A β-strand with a free edge poses a double chemical problem: its backbone needs hydrogen-bond partners, and whatever supplies them must also suit the side chains alongside, some oily and some charged. The target, an Amphi-Trp domain-containing protein from the Asgard group, presents several such edges to a 70-residue minibinder. All structures here are model-generated, and the binding effects are predicted from them rather than measured.

Target sequence: MDIDQFEFEEELTQNALADLLEKVADEIRKGESLELPMPSLREGVITLPLNEPIETGIEVKLRKSKIRLNIALGWTRFDFAEVGD

Starting binder: MATTYFFTLTVYIDVLDDDDDDDDDDETWRARIPADDDDDDGGSSWADKFTDALRQAKDFIEDKIRRKLS

Backbone model:
């Protein structure tokens, strides 16, 4: 049983956020993989293999003069089922 | 083998720089799309529901920003 967790937390401009959300939506519609910003990696991005079903939570919280958008995605991927043993 | 992936994206957006109007309480908008998709119209995919939820979140944010700036 393996669990991989990835977290991206950043302050973005509205335009940068819109670009990110648009990219995520496009990649999800294609159904291949999801490329996400991950500054801790050398390439600055991580590519995750998508697999339905995907559990999704979206939360917008307003505090004073800041807006926090939180998106949580969760899914399980079987890379390969060994059929023979 | 099975691997469970969790990804959390948290983004902060500054709405106002010098407005000291501190009367706003916490306002929270939430949407949840369960892993086992419901069948309310059979034509909606997970991607469509996700995109619609993002649009609703955007409208919520814009309404609050507009109210603060007016």
């Amino acid at each position: 049983m393996d669990i991989d967790q990835f977290e991206f937390e950043e302050e973005l401009t509205q335009n940068a956020l819109a670009d990110l959300l648009e990219k995520v939506a496009d990649e999800i519609r294609k159904g291949e993989s999801l490329e996400l910003p991950m500054p801790s990696l050398r390439e600055g991005v991580i590519t995750l293999p998508l697999n339905e079903p995907i559990e999704t939570g979206i939360e917008v919280k307003l505090r004073k003069s800041k807006i926090r958008l939180n998106i949580a995605l969760g899914w399980t991927r079987f890379d390969f089922a060994e059929v023979g043993d | 083998m099975a691997t469970t992936y969790f990804f959390t994206l948290t983004v902060y957006i500054d709405v106002l720089d010098d407005d000291d109007d501190d009367d706003d309480d916490d306002e929270t908008w939430r949407a949840r799309i369960p892993a086992d998709d419901d069948d309310d119209d059979g034509g909606s995919s997970w991607a469509d529901k996700f995109t619609d939820a993002l649009r609703q979140a955007k409208d919520f944010i814009e309404d609050k920003i507009r109210r603060k700036l007016s």

The binder's first strand runs between two target strands, its second pairs with the target from T56 to L62, and its helix lies against a largely nonpolar surface. Each mutant is made from and compared with the parent, the best design so far. Edits always refer to the binder.

## Mutant 1

Is the Y12F, E27Y mutant expected to lose affinity for the target?

Prediction: Yes, affinity is lost, and the parent stays. On the first strand, Y12 hydrogen-bonds to target E9. Phenylalanine lacks the hydroxyl for that bond, and also loses contact with target E11 and a backbone bond to target L12. Position 27 keeps its hold on target L62, so Y12F is the likelier cause.

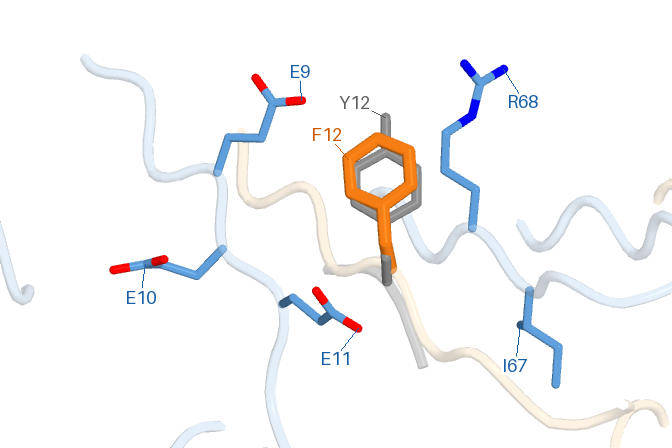
Y12F near target E9, E11 and R68, with the old side chain gray, the new one orange and target residues blue. Dashes in these pictures mark polar contacts in a single prediction; the text follows the consensus of the predictions, so the two can differ.

## Mutant 2

Are Y5A and A53L tolerated without loss of predicted affinity?

Prediction: No, the loss is large, and no reliable bound arrangement emerges. Y5, on the first strand, lies against target D4, F6, L48, P49 and W75, a space alanine could hardly fill. Helix residue A53 only grazes target I58. Removing the ring probably matters more, though the edits are not separated.

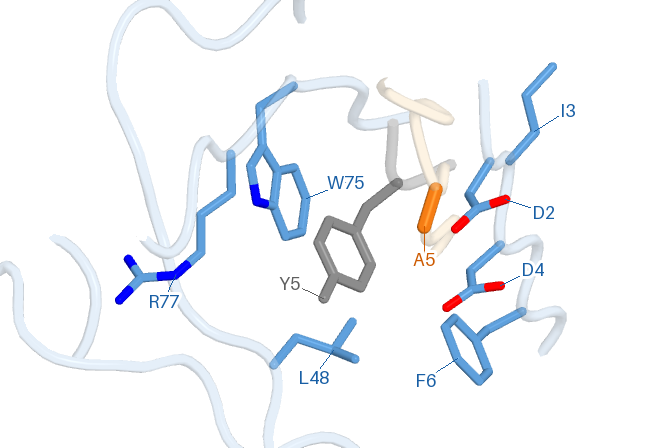
Y5A, laid onto the parent's pose, near target F6, L48 and W75.

## Mutant 3

Is modelled binding enhanced by F7L and R32Y?

Prediction: Yes, enhanced, and both edits pass into the parent. On the first strand, leucine 7 gives up the ring's contact with target F8 but keeps target F6 and L36 and adds L48, L73 and W75. Its branched shape may fit this oily cluster better. On the second strand, tyrosine 32 replaces a salt bridge to target E55 with a hydrogen bond and packing. Either edit could supply the gain.

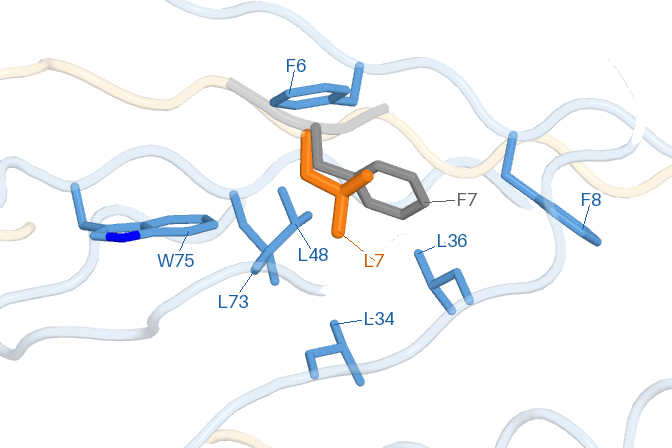
F7L among target F6, F8, L36, L48, L73 and W75.

## Mutant 4

Is the F6W, T10V, A35Y, A53F mutant predicted to bind more tightly than the parent?

Prediction: No, binding is essentially unchanged, and the edits are set aside. Tryptophan 6 trades target I3 for L73 and G74. Valine 10, lacking a hydroxyl, loses the hydrogen bond to target N70, as well as contact with R68. Loop tyrosine 35 keeps target P53 but not E55, and phenylalanine 53 still only brushes target I58. Small gains and losses may cancel.

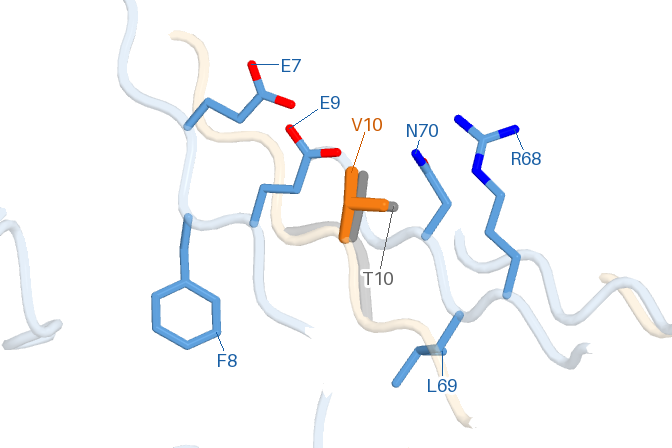
T10V beside target E9, R68 and N70.

## Mutant 5

Does computed affinity fall with M1S, D14Y, W46Y and K58W?

Prediction: No, it rises, and all four edits are carried forward. At the end of the first strand, D14 holds a negative charge near target E11; tyrosine removes that likely repulsion and rests against target E11 and K66. In the helix, tryptophan 58 covers target Q14, L17 and A18, where lysine meets only A18. Tyrosine 46 preserves tryptophan's packing and its hydrogen bond to target T56, while serine 1 adds a bond to target D79. The credit belongs to the group.

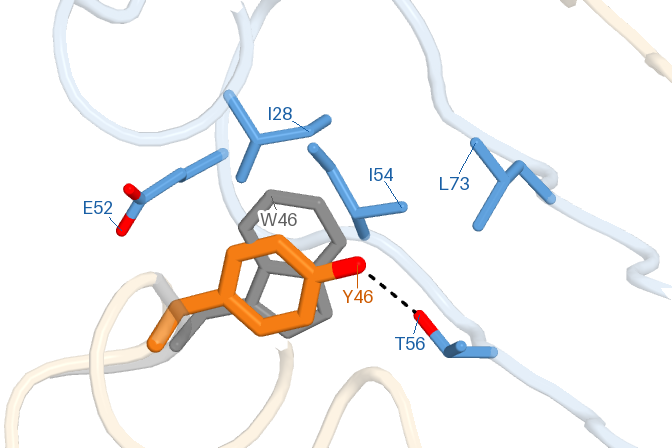
W46Y near target I28, E52, I54 and T56.

## Mutant 6

Are S1A, L7K, I13F and I33K tolerated without loss of modelled affinity?

Prediction: No, affinity drops sharply, and the binder cannot be placed with confidence. In the parent, L7 sits among target F6, L36, L48 and L73, where burying a lysine charge is probably costly. The other edits remove a hydroxyl near target D79, add bulk near target L17 and put a charge beside target T56, so each may contribute.

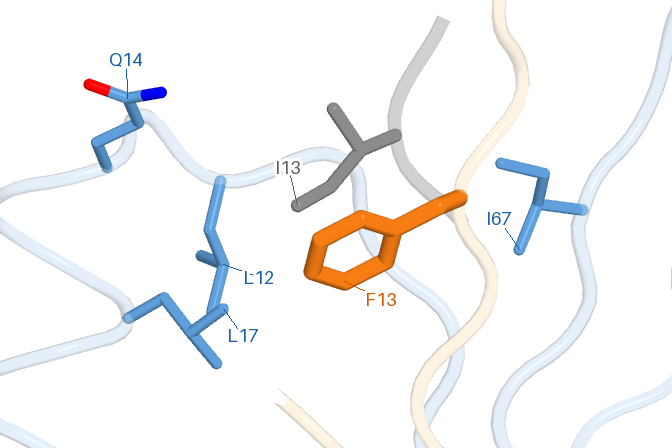
I13F near target L12, Q14, L17 and I67.

## Mutant 7

Do Y5W and A35W enhance predicted binding?

Prediction: No, it is greatly diminished, with no dependable complex to inspect. The parent's Y5 fits against target D4, P49, W75 and R77, and its loop residue A35 against target P53 and E55. Tryptophan may be too bulky at either site. Since mutant 4 accommodates tyrosine at 35, suspicion leans toward position 5.

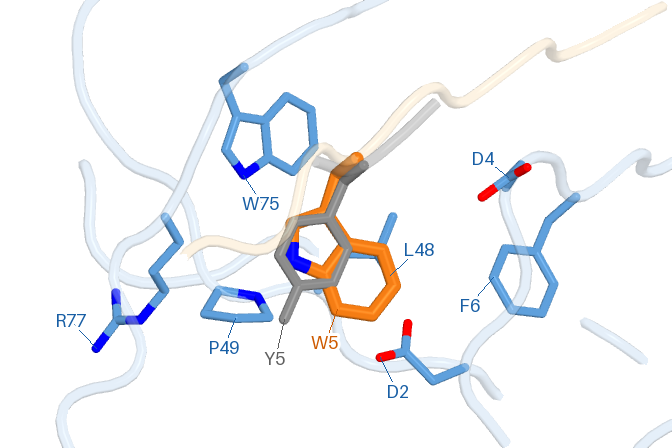
Y5W near target D4, P49, W75 and R77.

## Mutant 8

Is the I13L, A31R, P34D, Y46H mutant expected to bind more tightly than the parent?

Prediction: No, binding is weaker. Histidine 46 touches target P53, giving up tyrosine's packing against target I28, E52 and I54 and its hydrogen bond to T56, a plausible source of the loss. Leucine 13 keeps target L17 and adds Q14. Arginine 31 retains the backbone bond to target I58, and aspartate 34 hardly meets the target.

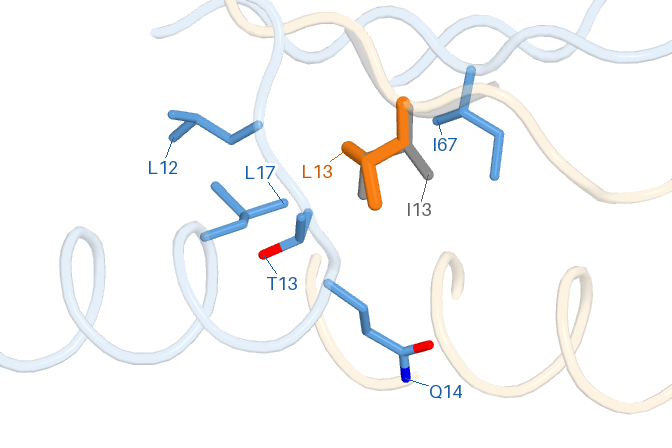
I13L beside target Q14, L17 and I67.

## Mutant 9

Does the I13M, E27A, R30M, Y46R mutant lose predicted affinity?

Prediction: Yes, affinity is lost. Arginine 46, like histidine, exchanges tyrosine's contacts for target P53. On the second strand, neutral methionine 30 still touches target E59 but cannot form the salt bridge, while alanine 27 keeps target L62. Methionine 13 spreads onto target T13, Q14 and I67, yet the broader contact does not rescue the mutant.

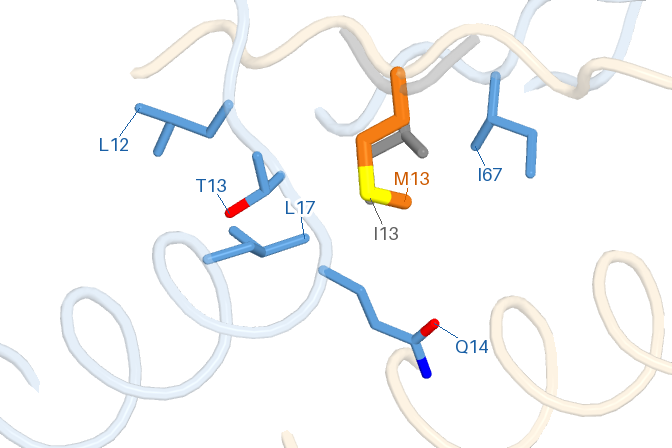
I13M among target T13, Q14, L17 and I67.

## Mutant 10

Are S1N, E27A, A31F and K64F tolerated without loss of computed affinity?

Prediction: Yes, with affinity about unchanged, so the parent stays. Phenylalanine 31 adds packing against target I58, and phenylalanine 64 extends the helix's reach from target L62 to I67. Meanwhile asparagine 1 loses serine's extra hydrogen bond to target D79, and alanine 27 keeps only its backbone bond to target L62. These changes may offset each other.

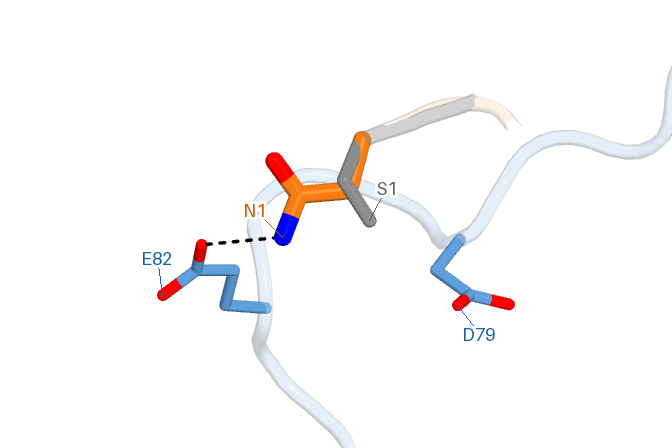
S1N near target D79 and E82.

## Mutant 11

Is predicted binding enhanced by L9K, Y14E, F50L and E62R?

Prediction: No, it is severely diminished, and the binder's placement becomes uncertain. The parent's L9 lies against target F8 and L36, which offer a lysine no countercharge. Glutamate 14 returns a negative charge to the vicinity of target E11, and leucine 50 removes a ring that covers target V24, A25 and I28. All are plausible liabilities, whereas position 62 scarcely reaches the target.

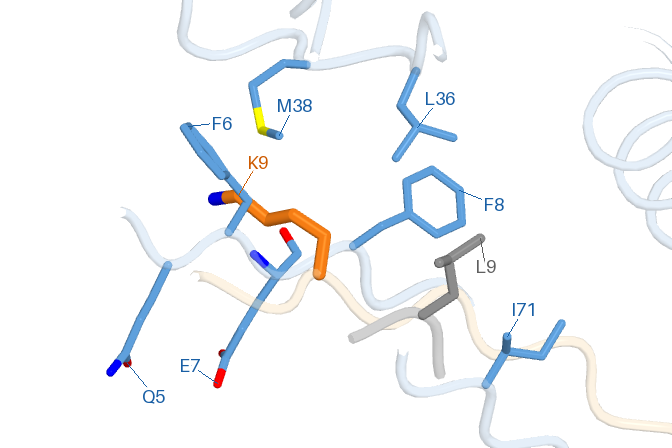
L9K, laid onto the parent's pose, near target F8, L36 and I71.

## Mutant 12

Is the Y5H, L7M, Y32F, K64N mutant modelled as binding more tightly than the parent?

Prediction: No, binding is far weaker, and the new contacts cannot be trusted. Histidine 5 offers less nonpolar surface to target P49 and W75, and methionine 7 replaces the branched leucine beside target L48 and L73. Phenylalanine 32 lacks the hydroxyl for target E55, and asparagine 64 has less reach toward target L62. Modest-looking changes may add up, or one may dominate.

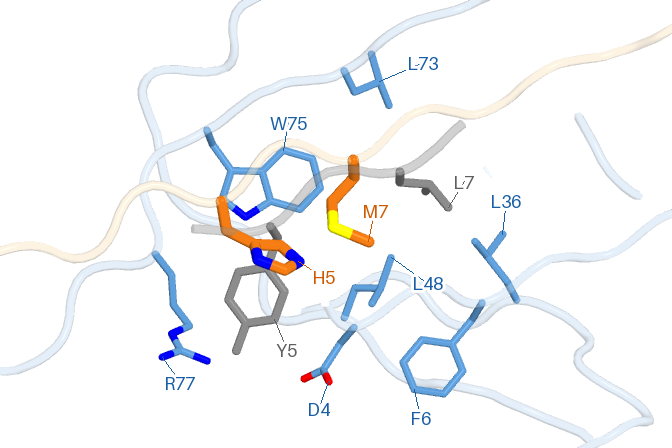
L7M and Y5H near target F6, L36, L48 and W75.

## Mutant 13

Do L9Y, T10W, Y14I and L54A cost the binder predicted affinity?

Prediction: Yes, a great deal, and no convincing complex forms. Tyrosine 9 may crowd the space beside target F8 and L36, while tryptophan 10 removes the threonine that bonds to target N70. Isoleucine 14 takes the ring away from target E11 and K66, and alanine 54 probably leaves a gap over target L21 and I58. The individual costs are unknown.

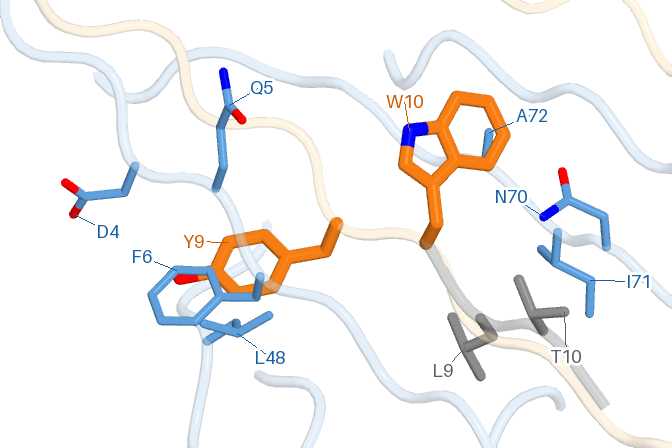
L9Y and T10W, laid onto the parent's pose, near target F6, N70 and I71.

## Mutant 14

Can the binder take Y5H, L9R, V11Q and Y14K without losing modelled affinity?

Prediction: No, the loss is large, leaving no trustworthy pose. The first three edits make the first strand more polar where it meets nonpolar target residues: P49 and W75 at position 5, F8 and L36 at 9, and L12 and L17 at 11. Stripping water from these new groups is probably expensive. Lysine 14 also brings a like charge near target K66.

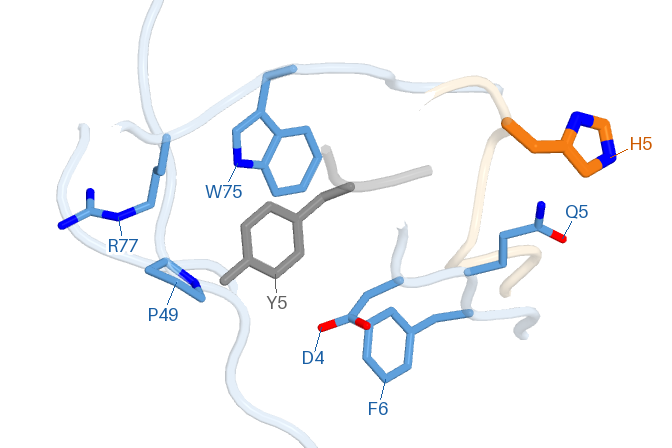
Y5H, laid onto the parent's pose, near target D4, P49 and W75.

## Mutant 15

Is computed binding enhanced by I13Q and D25E?

Prediction: No, diminished. Glutamine 13 keeps the backbone bond to target I67 but leaves target L17 for Q14. Its neighbour in the binder, Y12, loses the hydrogen bond to target E9 and contact with target R68. Loop glutamate 25 merely skims target L62, so the polar replacement for isoleucine is the likelier cause.

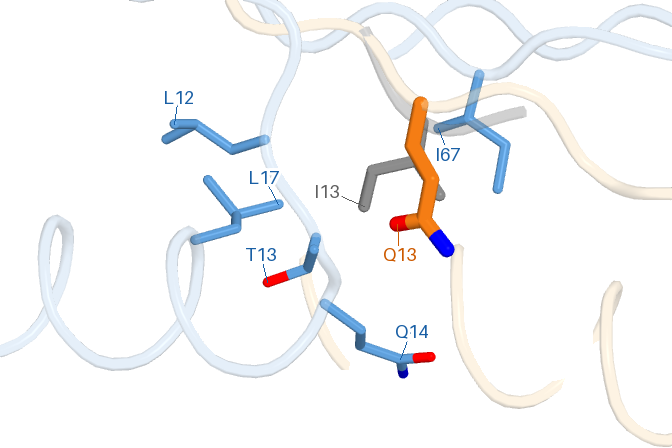
I13Q beside target Q14, L17 and I67.

## Mutant 16

Is tighter binding than the parent's expected from E27K, W29F, Y46L and E62D?

Prediction: No, binding is weaker. Leucine 46 retains packing against target I28, E52 and I54 but cannot hydrogen-bond to T56, which suggests that packing alone is insufficient there. However, the smaller ring at second-strand position 29 also loses target I58. Lysine 27 keeps target L62, and aspartate 62 gives up only a marginal contact.

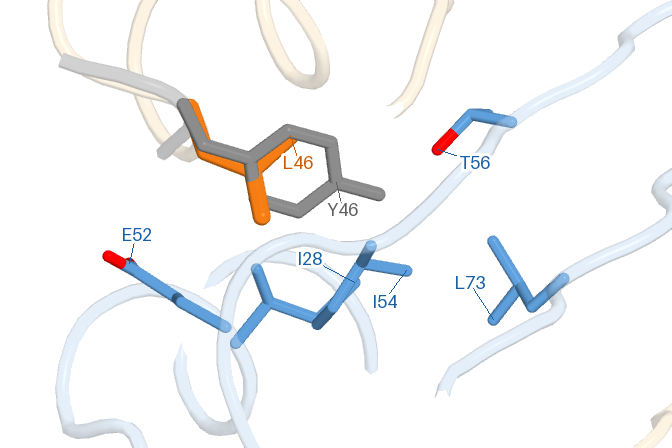
Y46L near target I28, E52, I54 and T56.

## Mutant 17

Is the L9I, L16P, D26N, K64L mutant expected to lose affinity?

Prediction: No, it gains affinity, and all four edits are kept. Leucine 64 replaces a charged helix residue and meets target I67 as well as L62, a plausible match for this oily patch. Isoleucine 9 preserves contact with target F8 and L36, and the binder's L54 gains target I71. In the loop, proline 16 has no lasting target contact and asparagine 26 only fringe ones, so contacts do not explain any part they play.

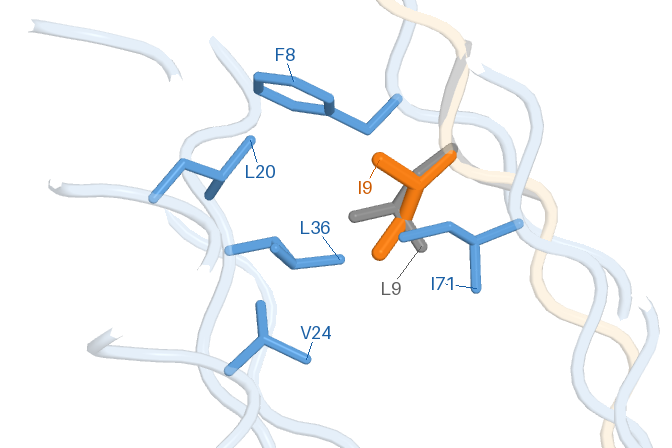
L9I among target F8, L20, L36 and I71.

## What the target wants

Mutant 17 is the best design overall, carrying M1S, F7L, L9I, D14Y, L16P, D26N, R32Y, W46Y, K58W and K64L. It is predicted to bind far better than the start, with a confidently modelled interface.

Final binder: SATTYFLTITVYIYVPDDDDDDDDDNETWRAYIPADDDDDDGGSSYADKFTDALRQAWDFIEDLIRRKLS

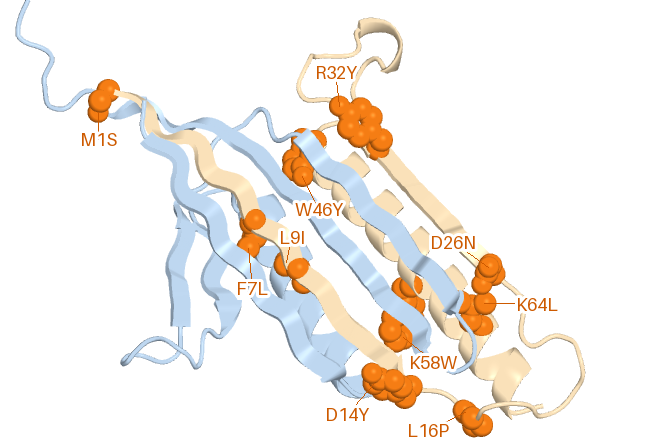
The final complex, with the target pale blue, the binder pale orange and side chains that differ from the start as orange spheres.

The predictions favor two backbone-paired binder strands supported by well-fitted side chains, although every mutant combines edits and single-position preferences remain inferences. On the first strand they favor tyrosine at 5, branched nonpolar residues at 7, 9, 11 and 13, a tyrosine hydroxyl at 12 for target E9, and neutral tyrosine at 14 beside target E11. On the second, they favor tryptophan at 29, arginine at 30 for target E59 and tyrosine at 32 for target E55.

In the binder's helix, they favor an aromatic residue at 46 that both packs and hydrogen-bonds to target T56, with substantial nonpolar side chains at 50, 54, 58 and 64. They argue against charge at 7 or 9, a large ring at 9, polar residues at 11 or 13, an acid at 14, and either shrinking or enlarging the tyrosine at 5.